# Changing an antibody interface against a stress-response A/B barrel protein

The target is a stress-response A/B barrel domain-containing protein from Alphaproteobacteria, and the sequence used may represent one domain of it.

Target sequence: MPQKIKHCVYMQFKPQYSAAERHAILQQLADLKPIMTGFLSIEFGENLDCENKSDCNAGFVIDFASEADLQNYANHPEHQKIGSQLVEMSVGGADGIMVFDLAIE

The site is mostly helical, taking in target residues from Q27 to I35 and from E78 to I82, along with strand residues L40, I42, E43 and F44 and loop residue A65 (all are positions in the sequence above).

The binder is an antibody Fv, with each chain numbered sequentially. Its starting sequences are: VH: EVQLVESGGGLVQPGGSLRLSCAASEFTISSYSMSWVRQAPGKGLEWVSVIFATGLIDYADSVKGRFTISRDNSKNTLYLQMNSLRAEDTGVYYCARSSRGYFEYWGQGTLVTVSS VL: DIQMTQSPSSLSASVGDRVTITCQASQDIYESLNWYQQKPGKAPKLLIFDADKLWTGVPSRFSASGSGTDFTFTISSLQPEDIATYYCHQDLDLPFTFGQGTRLEIK

A model of the two together, with the target as the first chain:
């Protein structure tokens, strides 16, 4: 059985982007599910930072059916468009976005 | 509360055209995936078309080339332009909002009847 | 295209009965399965999403389970207001597809 992957991405949205603008870009990622094989689900939201340990203020987690499916998503032109916008909206740009790809059993 | 109100249904001859509208309130339609779903009399639900927040669009094979989904963000309204209508297009047409694939909000529907 | 097959097509049950409806997908859809209720003359309403999660405001007598290709929807104690047609729906891939529906009536 291919191993499921959680693609976990955290960022600090720049303060000029409203809650509605932040939701909108994350919703665009959610729309990719039915057009990409192996994109099983997405959840996203604000970082409550209950222990006051992170500068990231938001994030999302996508479940993929396999690492190959994650790689296809990463290379997909529609994801790359959304990713560019997310980079522009984030403090530190690409270098400010934290990515963890967790192999889940 | 979120509301979706369809209009524009009616009686039309085969080969004719009709434009459906779906007015949305309490949310911005361009920030969500919006779909049309139809139901022939006494039959089940059939997905017809989607416009994603990105503006990407897709259609059921049975309507490709004949139907066009669109939105007017200044009016917060979703549209379905239906051309070259056929008897099998008869049914109630619902607009529906989706955040994560499931349709969490539906309008009341508008009836389209295609008959000679 | 992913085909969704519901069983039964219709059923009658008494108030208080446990009602079970099944839905089968033609291929693995993981947990990408939702359930809707449509009362006569009304639009569908979402009851359950992601195979087993209750939508906001849905009574706890409604439940569901399953993954992969086989899914089950249950009403633990049937109420008169549950007269409706129930639909399953897969949202894994386009085109989105629904089961043919299960008409539920009260004896």
């Amino acid at each position: 059985m291919p191993q499921k992957i959680k693609h976990c991405v955290y960022m600090q949205f720049k303060p000029q982007y409203s809650a509605a603008e932040r939701h909108a870009i994350l919703q665009q990622l959610a729309d990719l599910k039915p057009i990409m094989t192996g994109f099983l689900s997405i959840e996203f939201g604000e970082n409550l930072d209950c222990e006051n340990k992170s500068d990231c203020n938001a994030g999302f987690v996508i479940d993929f059916a396999s690492e190959a499916d994650l790689q296809n998503y990463a290379n997909h032109p529609e994801h790359q468009k959304i990713g560019s916008q997310l980079v522009e909206m984030s403090v530190g740009g690409a270098d400010g976005i934290m990515v963890f790809d967790l192999a889940i059993e | 509360e979120v509301q979706l109100v369809e209009s524009g249904g009616g009686l039309v001859q085969p080969g004719g055209s009709l434009r459906l509208s779906c007015a949305a309130s309490e949310f911005t339609i361009s920030s969500y995936s919006m779909s049309w779903v139809r139901q022939a009399p006494g039959k089940g639900l059939e997905w017809v078309s989607v416009i994603f927040a990105t503006g990407l669009i897709d259609y059921a094979d049975s309507v490709k080339g004949r139907f066009t989904i669109s939105r007017d963000n200044s009016k917060n309204t979703l549209y379905l332009q239906m051309n070259s209508l056929r008897a099998e297009d008869t049914g109630v047409y619902y607009c529906a909002r989706s955040s994560r694939g499931y349709f969490e909000y539906w309008g009341q529907g508008t009836l389209v009847t295609v008959s000679s | 295209d992913i085909q969704m097959t519901q069983s039964p097509s219709s059923l009658s049950a008494s108030v208080g009965d446990r009602v079970t409806i099944t839905c089968q997908a033609s291929q693995d859809i993981y947990e990408s399965l939702n359930w809707y209720q449509q009362k006569p003359g009304k639009a569908p309403k979402l009851l359950i999403f992601d195979a087993d999660k209750l939508w906001t405001g849905v009574p706890s007598r409604f439940s569901a389970s399953g993954s992969g290709t086989d899914f089950t929807f249950t009403i633990s104690s049937l109420q008169p207001e549950d007269i409706a047609t129930y639909y399953c729906h897969q949202d894994l891939d386009l085109p989105f597809t629904f089961g043919q529906g299960t008409r539920l009536e009260i004896k």

All structures and outcomes here are computed predictions, and none has been tested in the laboratory. Each round alters the best design so far, called the baseline, and is judged against it.

## Round 1: heavy-chain Y32H/T54V

Heavy-chain Y32H/T54V gives a large predicted loss. In CDR-H1, Y32 rests against target H23, whereas the smaller histidine only grazes H23 and Q27. In CDR-H2, V54 keeps threonine's contact with target Q28 and adds a backbone hydrogen bond to D31. Reduced aromatic packing or the missing threonine hydroxyl could be responsible, but the pair cannot be separated. Both changes are dropped.

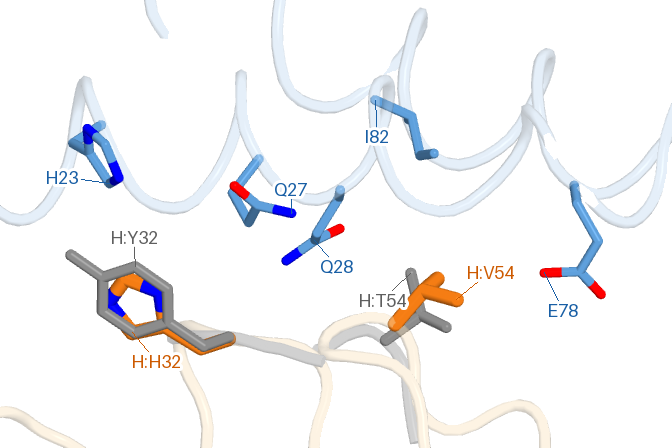
Heavy-chain Y32H/T54V near target H23, Q27, Q28, E78 and I82, with old side chains gray, new ones orange and target residues blue. Each close-up shows one of several predicted models, with close polar atoms joined by dashes; the text goes by what most predictions agree on, which may be fewer bonds.

## Round 2: heavy-chain S99R

A large predicted loss follows heavy-chain S99R. This CDR-H3 serine makes a backbone hydrogen bond to target Q27, but with arginine the complex cannot be modelled reliably. The long, charged side chain may not fit, although there are no dependable new contacts to show this. Serine stays.

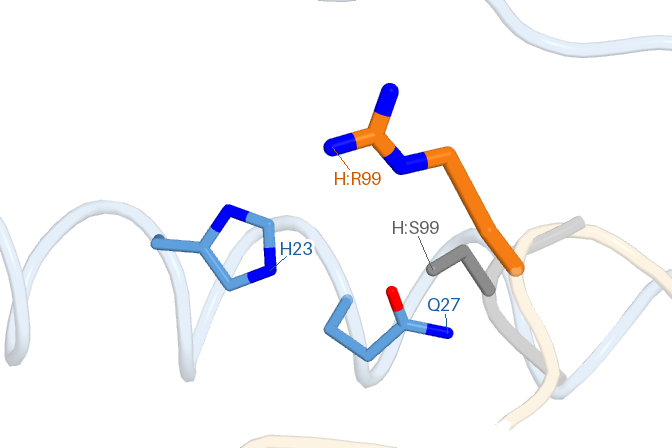
Heavy-chain S99R beside target H23 and Q27.

## Round 3: light-chain Y30T

Light-chain Y30T, in CDR-L1, brings a predicted loss. Both side chains lie against target L40, so the contacts alone do not explain the difference. A broad aromatic ring plausibly covers the leucine better than a short threonine does, and the baseline keeps its tyrosine.

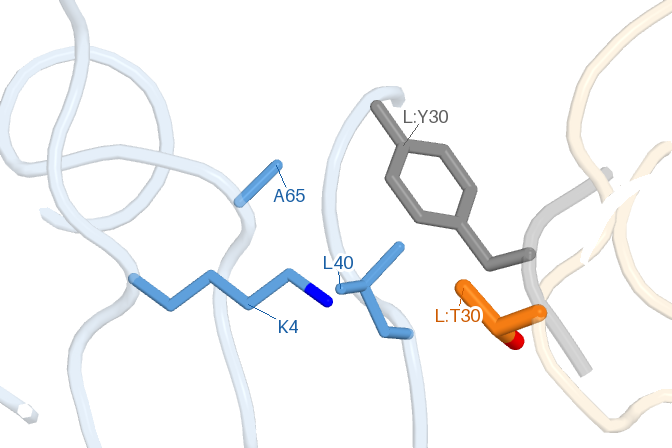
Light-chain Y30T with target K4, L40 and A65.

## Round 4: heavy-chain S99T/R100Y

Heavy-chain S99T/R100Y leaves the prediction essentially level. T99 preserves the backbone hydrogen bond to target Q27 and also touches F44. Where R100 meets target F44, Y100 lies along I42, E43 and F44 and hydrogen-bonds to the F44 backbone. Heavy-chain A53 also gains packing with target Q27, as does light-chain L92 with target L40. A busier interface is thus not necessarily a better one, and the baseline stands.

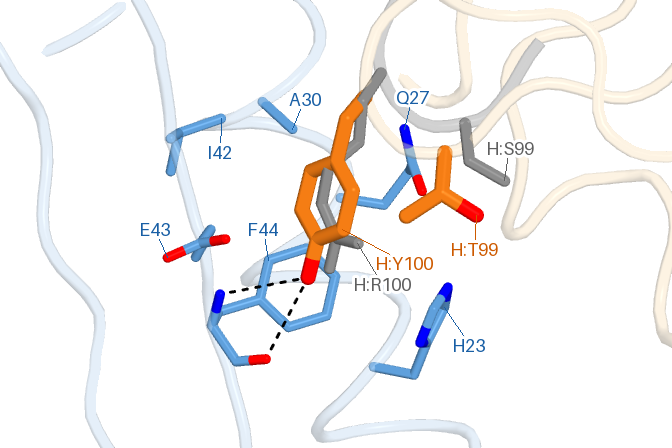
Heavy-chain S99T/R100Y among target H23, Q27, A30, I42, E43 and F44.

## Round 5: light-chain D91V/L94Y

With light-chain D91V/L94Y, both in CDR-L3, the result is a large predicted loss. In the baseline, D91 forms a salt bridge with target K33, while L94 sits against P34 and shares a main-chain hydrogen bond with it. The variant has no trustworthy placement on the target. Valine cannot offset the lysine's charge and tyrosine may crowd the proline, so either could contribute. Neither is kept.

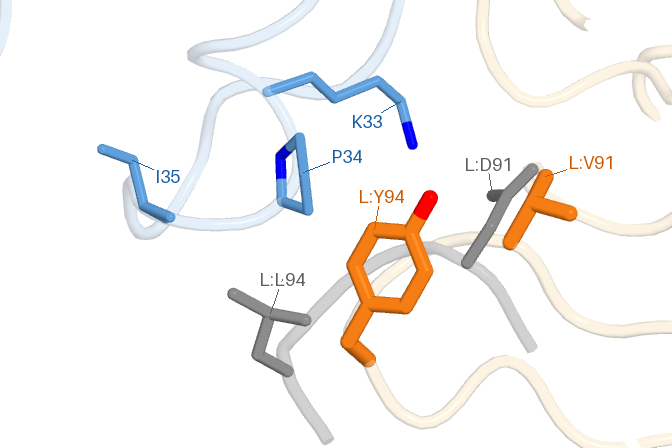
Light-chain D91V/L94Y near target K33, P34 and I35.

## Round 6: heavy-chain D58L and light-chain L92K

Heavy-chain D58L and light-chain L92K together yield a predicted gain. In CDR-H2, D58 has no consistent target partner, and L58 merely brushes I35. Light-chain L92 skims target K33, P34, F39 and L40, while K92 skims only K33 and P34.

The clearer differences lie elsewhere in the heavy chain. Y32 moves from target H23 to Q27, S33 settles against target D31 and takes over from A53 in making a backbone hydrogen bond to it, and F52 leaves target P34. Both changes make the binder more positive, which might suit an acidic target, but neither can be credited alone. The pair enters the baseline.

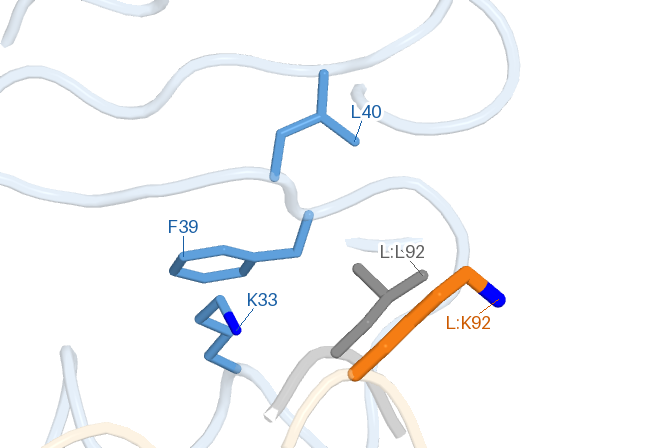
Light-chain L92K with target K33, F39 and L40.

## Round 7: light-chain K92S

Light-chain K92S produces a large predicted loss. Serine makes the same glancing contact with target K33 and P34 as lysine, yet the heavy chain largely reverts: Y32 returns to target H23, now with a hydrogen bond, F52 regains target P34, and A53 replaces S33 at target D31. Lysine may therefore act indirectly, through its charge or the seating of the antibody, and it remains.

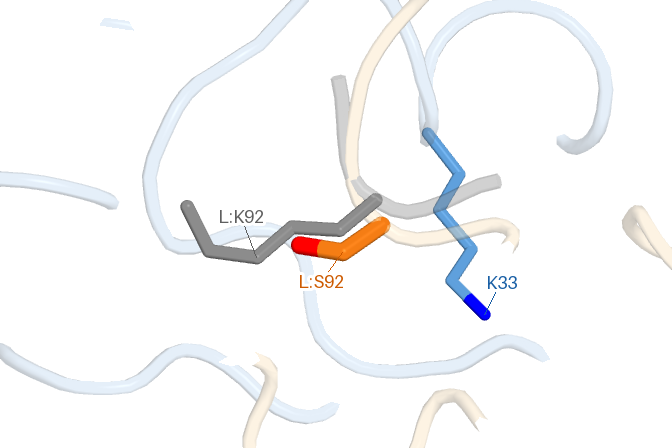
Light-chain K92S beside target K33.

## Round 8: heavy-chain S98A and light-chain L94D

Combining heavy-chain S98A with light-chain L94D leads to a large predicted loss. In the baseline, S98 lightly touches target D31, and L94 now only grazes P34 and I35. The variant's position is too uncertain to give new contacts. A carboxylate beside those nonpolar residues is a plausible liability, though removing the serine hydroxyl may also matter. Both changes are discarded.

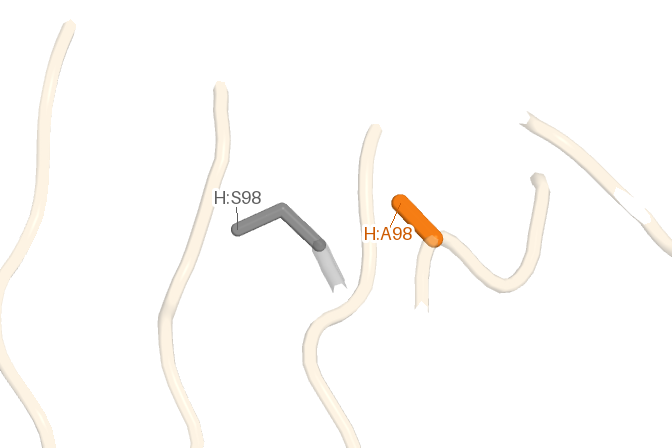
Heavy-chain S98A, with no target residue near enough to be drawn.

## Round 9: heavy-chain S99N

A predicted gain comes from heavy-chain S99N. Serine and asparagine both hydrogen-bond to target Q27, so no new partner accounts for it. The amide may offer better reach or geometry while staying compact and neutral, unlike arginine. N99 is carried forward.

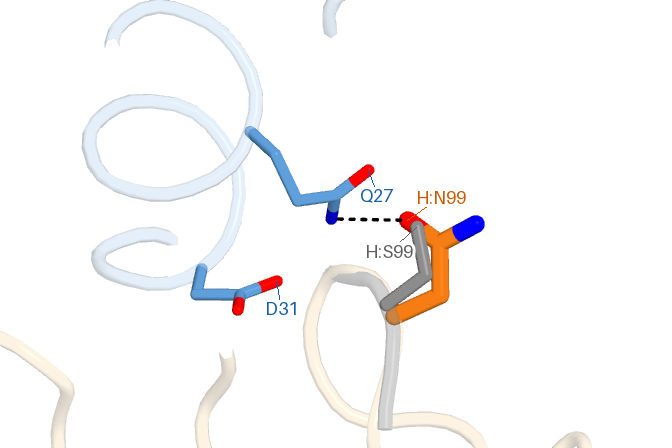
Heavy-chain S99N near target Q27 and D31.

## Round 10: heavy-chain T54R and light-chain D91L

Heavy-chain T54R with light-chain D91L results in a large predicted loss. T54 by now hydrogen-bonds to target E78 and lies against I82. Arginine keeps the I82 contact but bonds to Q28 and Q85 instead. Meanwhile, light-chain L91 gives up the salt bridge with target K33 and scarcely reaches P34. Both rounds that remove D91 fare badly, suggesting that the charge pair matters, although each includes a second change. The baseline is retained.

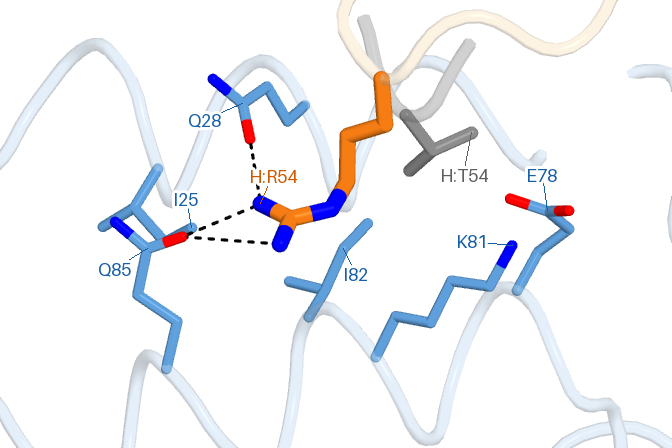
Heavy-chain T54R among target I25, Q28, E78, K81, I82 and Q85.

## Round 11: heavy-chain L56D

For heavy-chain L56D, the predicted loss is large. This CDR-H2 leucine rests against target E78, and aspartate puts a negative charge next to that glutamate. Contacts also shift in CDR-H1, where S31 meets target A24, Y32 moves from Q27 to H23, and S33 loses its packing with D31 while still hydrogen-bonding to it. Repulsion between the carboxylates is the simplest explanation, and leucine stays.

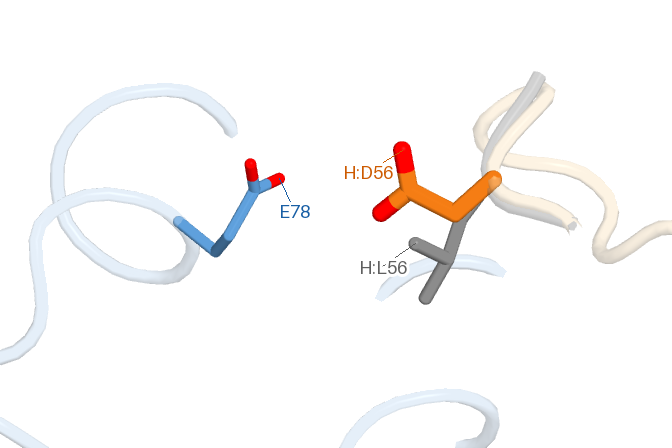
Heavy-chain L56D beside target E78, with the old binder laid onto the new pose.

## Round 12: heavy-chain F52Y

Heavy-chain F52Y registers a predicted loss. Phenylalanine in CDR-H2 contacts target D31 and I35, while tyrosine retains only I35. The added hydroxyl may be hard to accommodate here, nudging the ring away from D31. The change is not adopted.

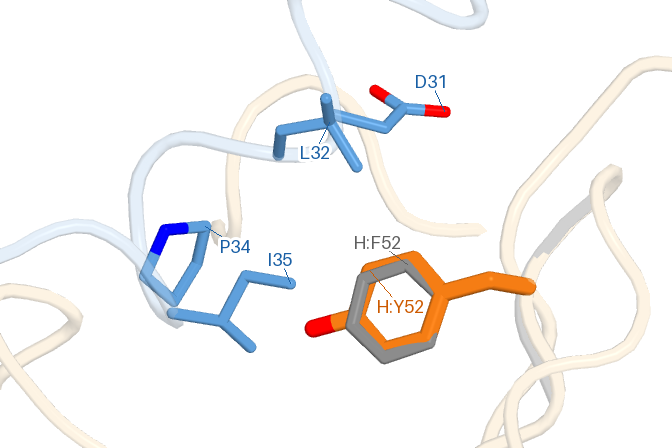
Heavy-chain F52Y with target D31, L32, P34 and I35.

## Round 13: heavy-chain Y32R and light-chain L94M

Pairing heavy-chain Y32R with light-chain L94M gives a predicted gain. Arginine preserves tyrosine's packing against target Q27 and adds a salt bridge to D31. The flexible methionine settles onto target P34, which leucine only brushes in the baseline. Elsewhere in the heavy chain, S31 gains a backbone hydrogen bond to target Q28, T54 reaches target K81, and S33 loses its backbone bond to target D31. Charge pairing and closer nonpolar contact could each help, and both changes join the baseline.

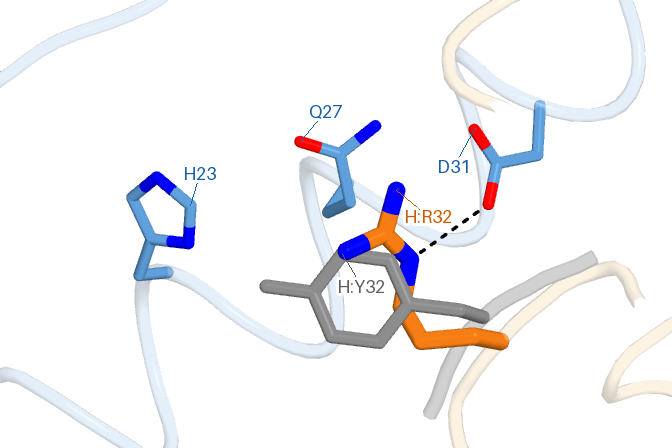
Heavy-chain Y32R near target H23, Q27 and D31.

## Round 14: heavy-chain S31T

Heavy-chain S31T makes no appreciable predicted difference. Serine's backbone hydrogen bond to target Q28 gives way to a faint contact, while heavy-chain S33 recovers its backbone bond to target D31. These effects may cancel, and S31 is kept.

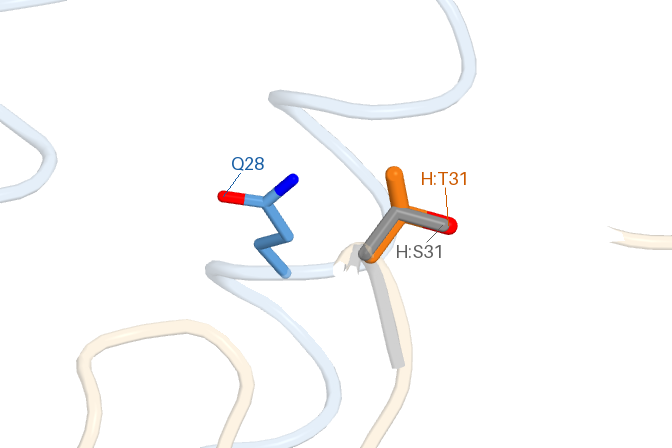
Heavy-chain S31T beside target Q28.

## Round 15: heavy-chain R32W/S33N

Heavy-chain R32W/S33N incurs a large predicted loss. Tryptophan still lies against target Q27 but cannot form the salt bridge with D31. N33 keeps serine's packing with target D31 and hydrogen-bonds to its backbone. However, heavy-chain S31 loses its bond to target Q28, and F52 and T54 lose their packing with target D31 and K81, respectively. The missing charge pair is a likely contributor, though extra bulk at either position may also disturb the fit. Neither change is taken up.

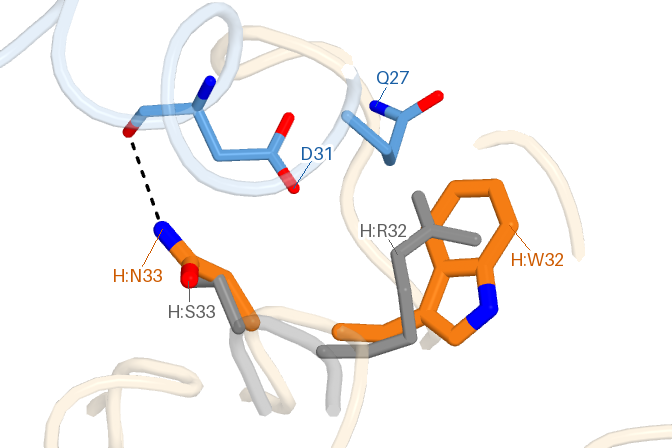
Heavy-chain R32W/S33N with target Q27 and D31.

## The resulting design

The best design is the baseline from round 13, carrying heavy-chain Y32R/D58L/S99N and light-chain L92K/L94M. It represents a large predicted gain over the start, and its interface is modelled with confidence.

Final sequences: VH: EVQLVESGGGLVQPGGSLRLSCAASEFTISSRSMSWVRQAPGKGLEWVSVIFATGLILYADSVKGRFTISRDNSKNTLYLQMNSLRAEDTGVYYCARSNRGYFEYWGQGTLVTVSS VL: DIQMTQSPSSLSASVGDRVTITCQASQDIYESLNWYQQKPGKAPKLLIFDADKLWTGVPSRFSASGSGTDFTFTISSLQPEDIATYYCHQDKDMPFTFGQGTRLEIK

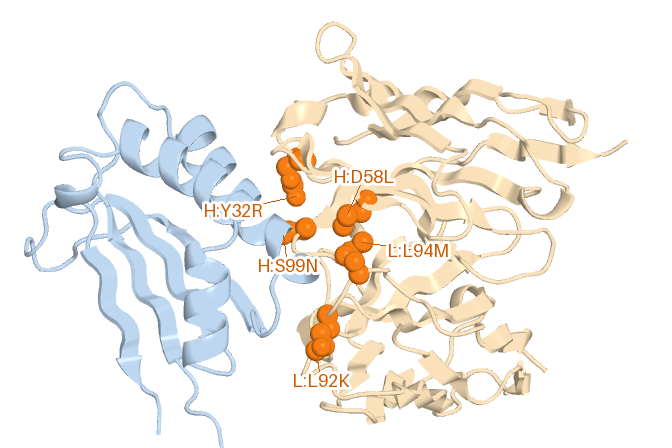
The whole final complex, with the target pale blue, the binder pale orange and side chains that differ from the start as orange spheres.

## What this target wants from a binder

The predictions favor complementary charges along the central helix of the site: arginine at heavy-chain 32 for target D31, and aspartate at light-chain 91 for target K33, although the evidence for both comes from paired changes. They also favor a compact amide at heavy-chain 99 for target Q27, and lysine over serine at light-chain 92 despite its slight direct contact.

Around these, the preferred side chains are mostly nonpolar or aromatic. Heavy-chain F52 covers target D31, L32 and I35, light-chain M94 and F96 meet target P34, and light-chain Y30 covers target L40. Heavy-chain T54 and L56 give target E78 a hydrogen bond and an uncharged surface. Heavy-chain R100 reaches target A30, D31 and I42, though tyrosine is tolerated there alongside T99.

The predictions disfavor an acid at heavy-chain 56, arginine at heavy-chain 99, a ring hydroxyl at heavy-chain 52 and a short threonine at light-chain 30. Less certainly, they argue against an acid near target P34 and against giving up either salt bridge, even when new hydrogen bonds appear elsewhere.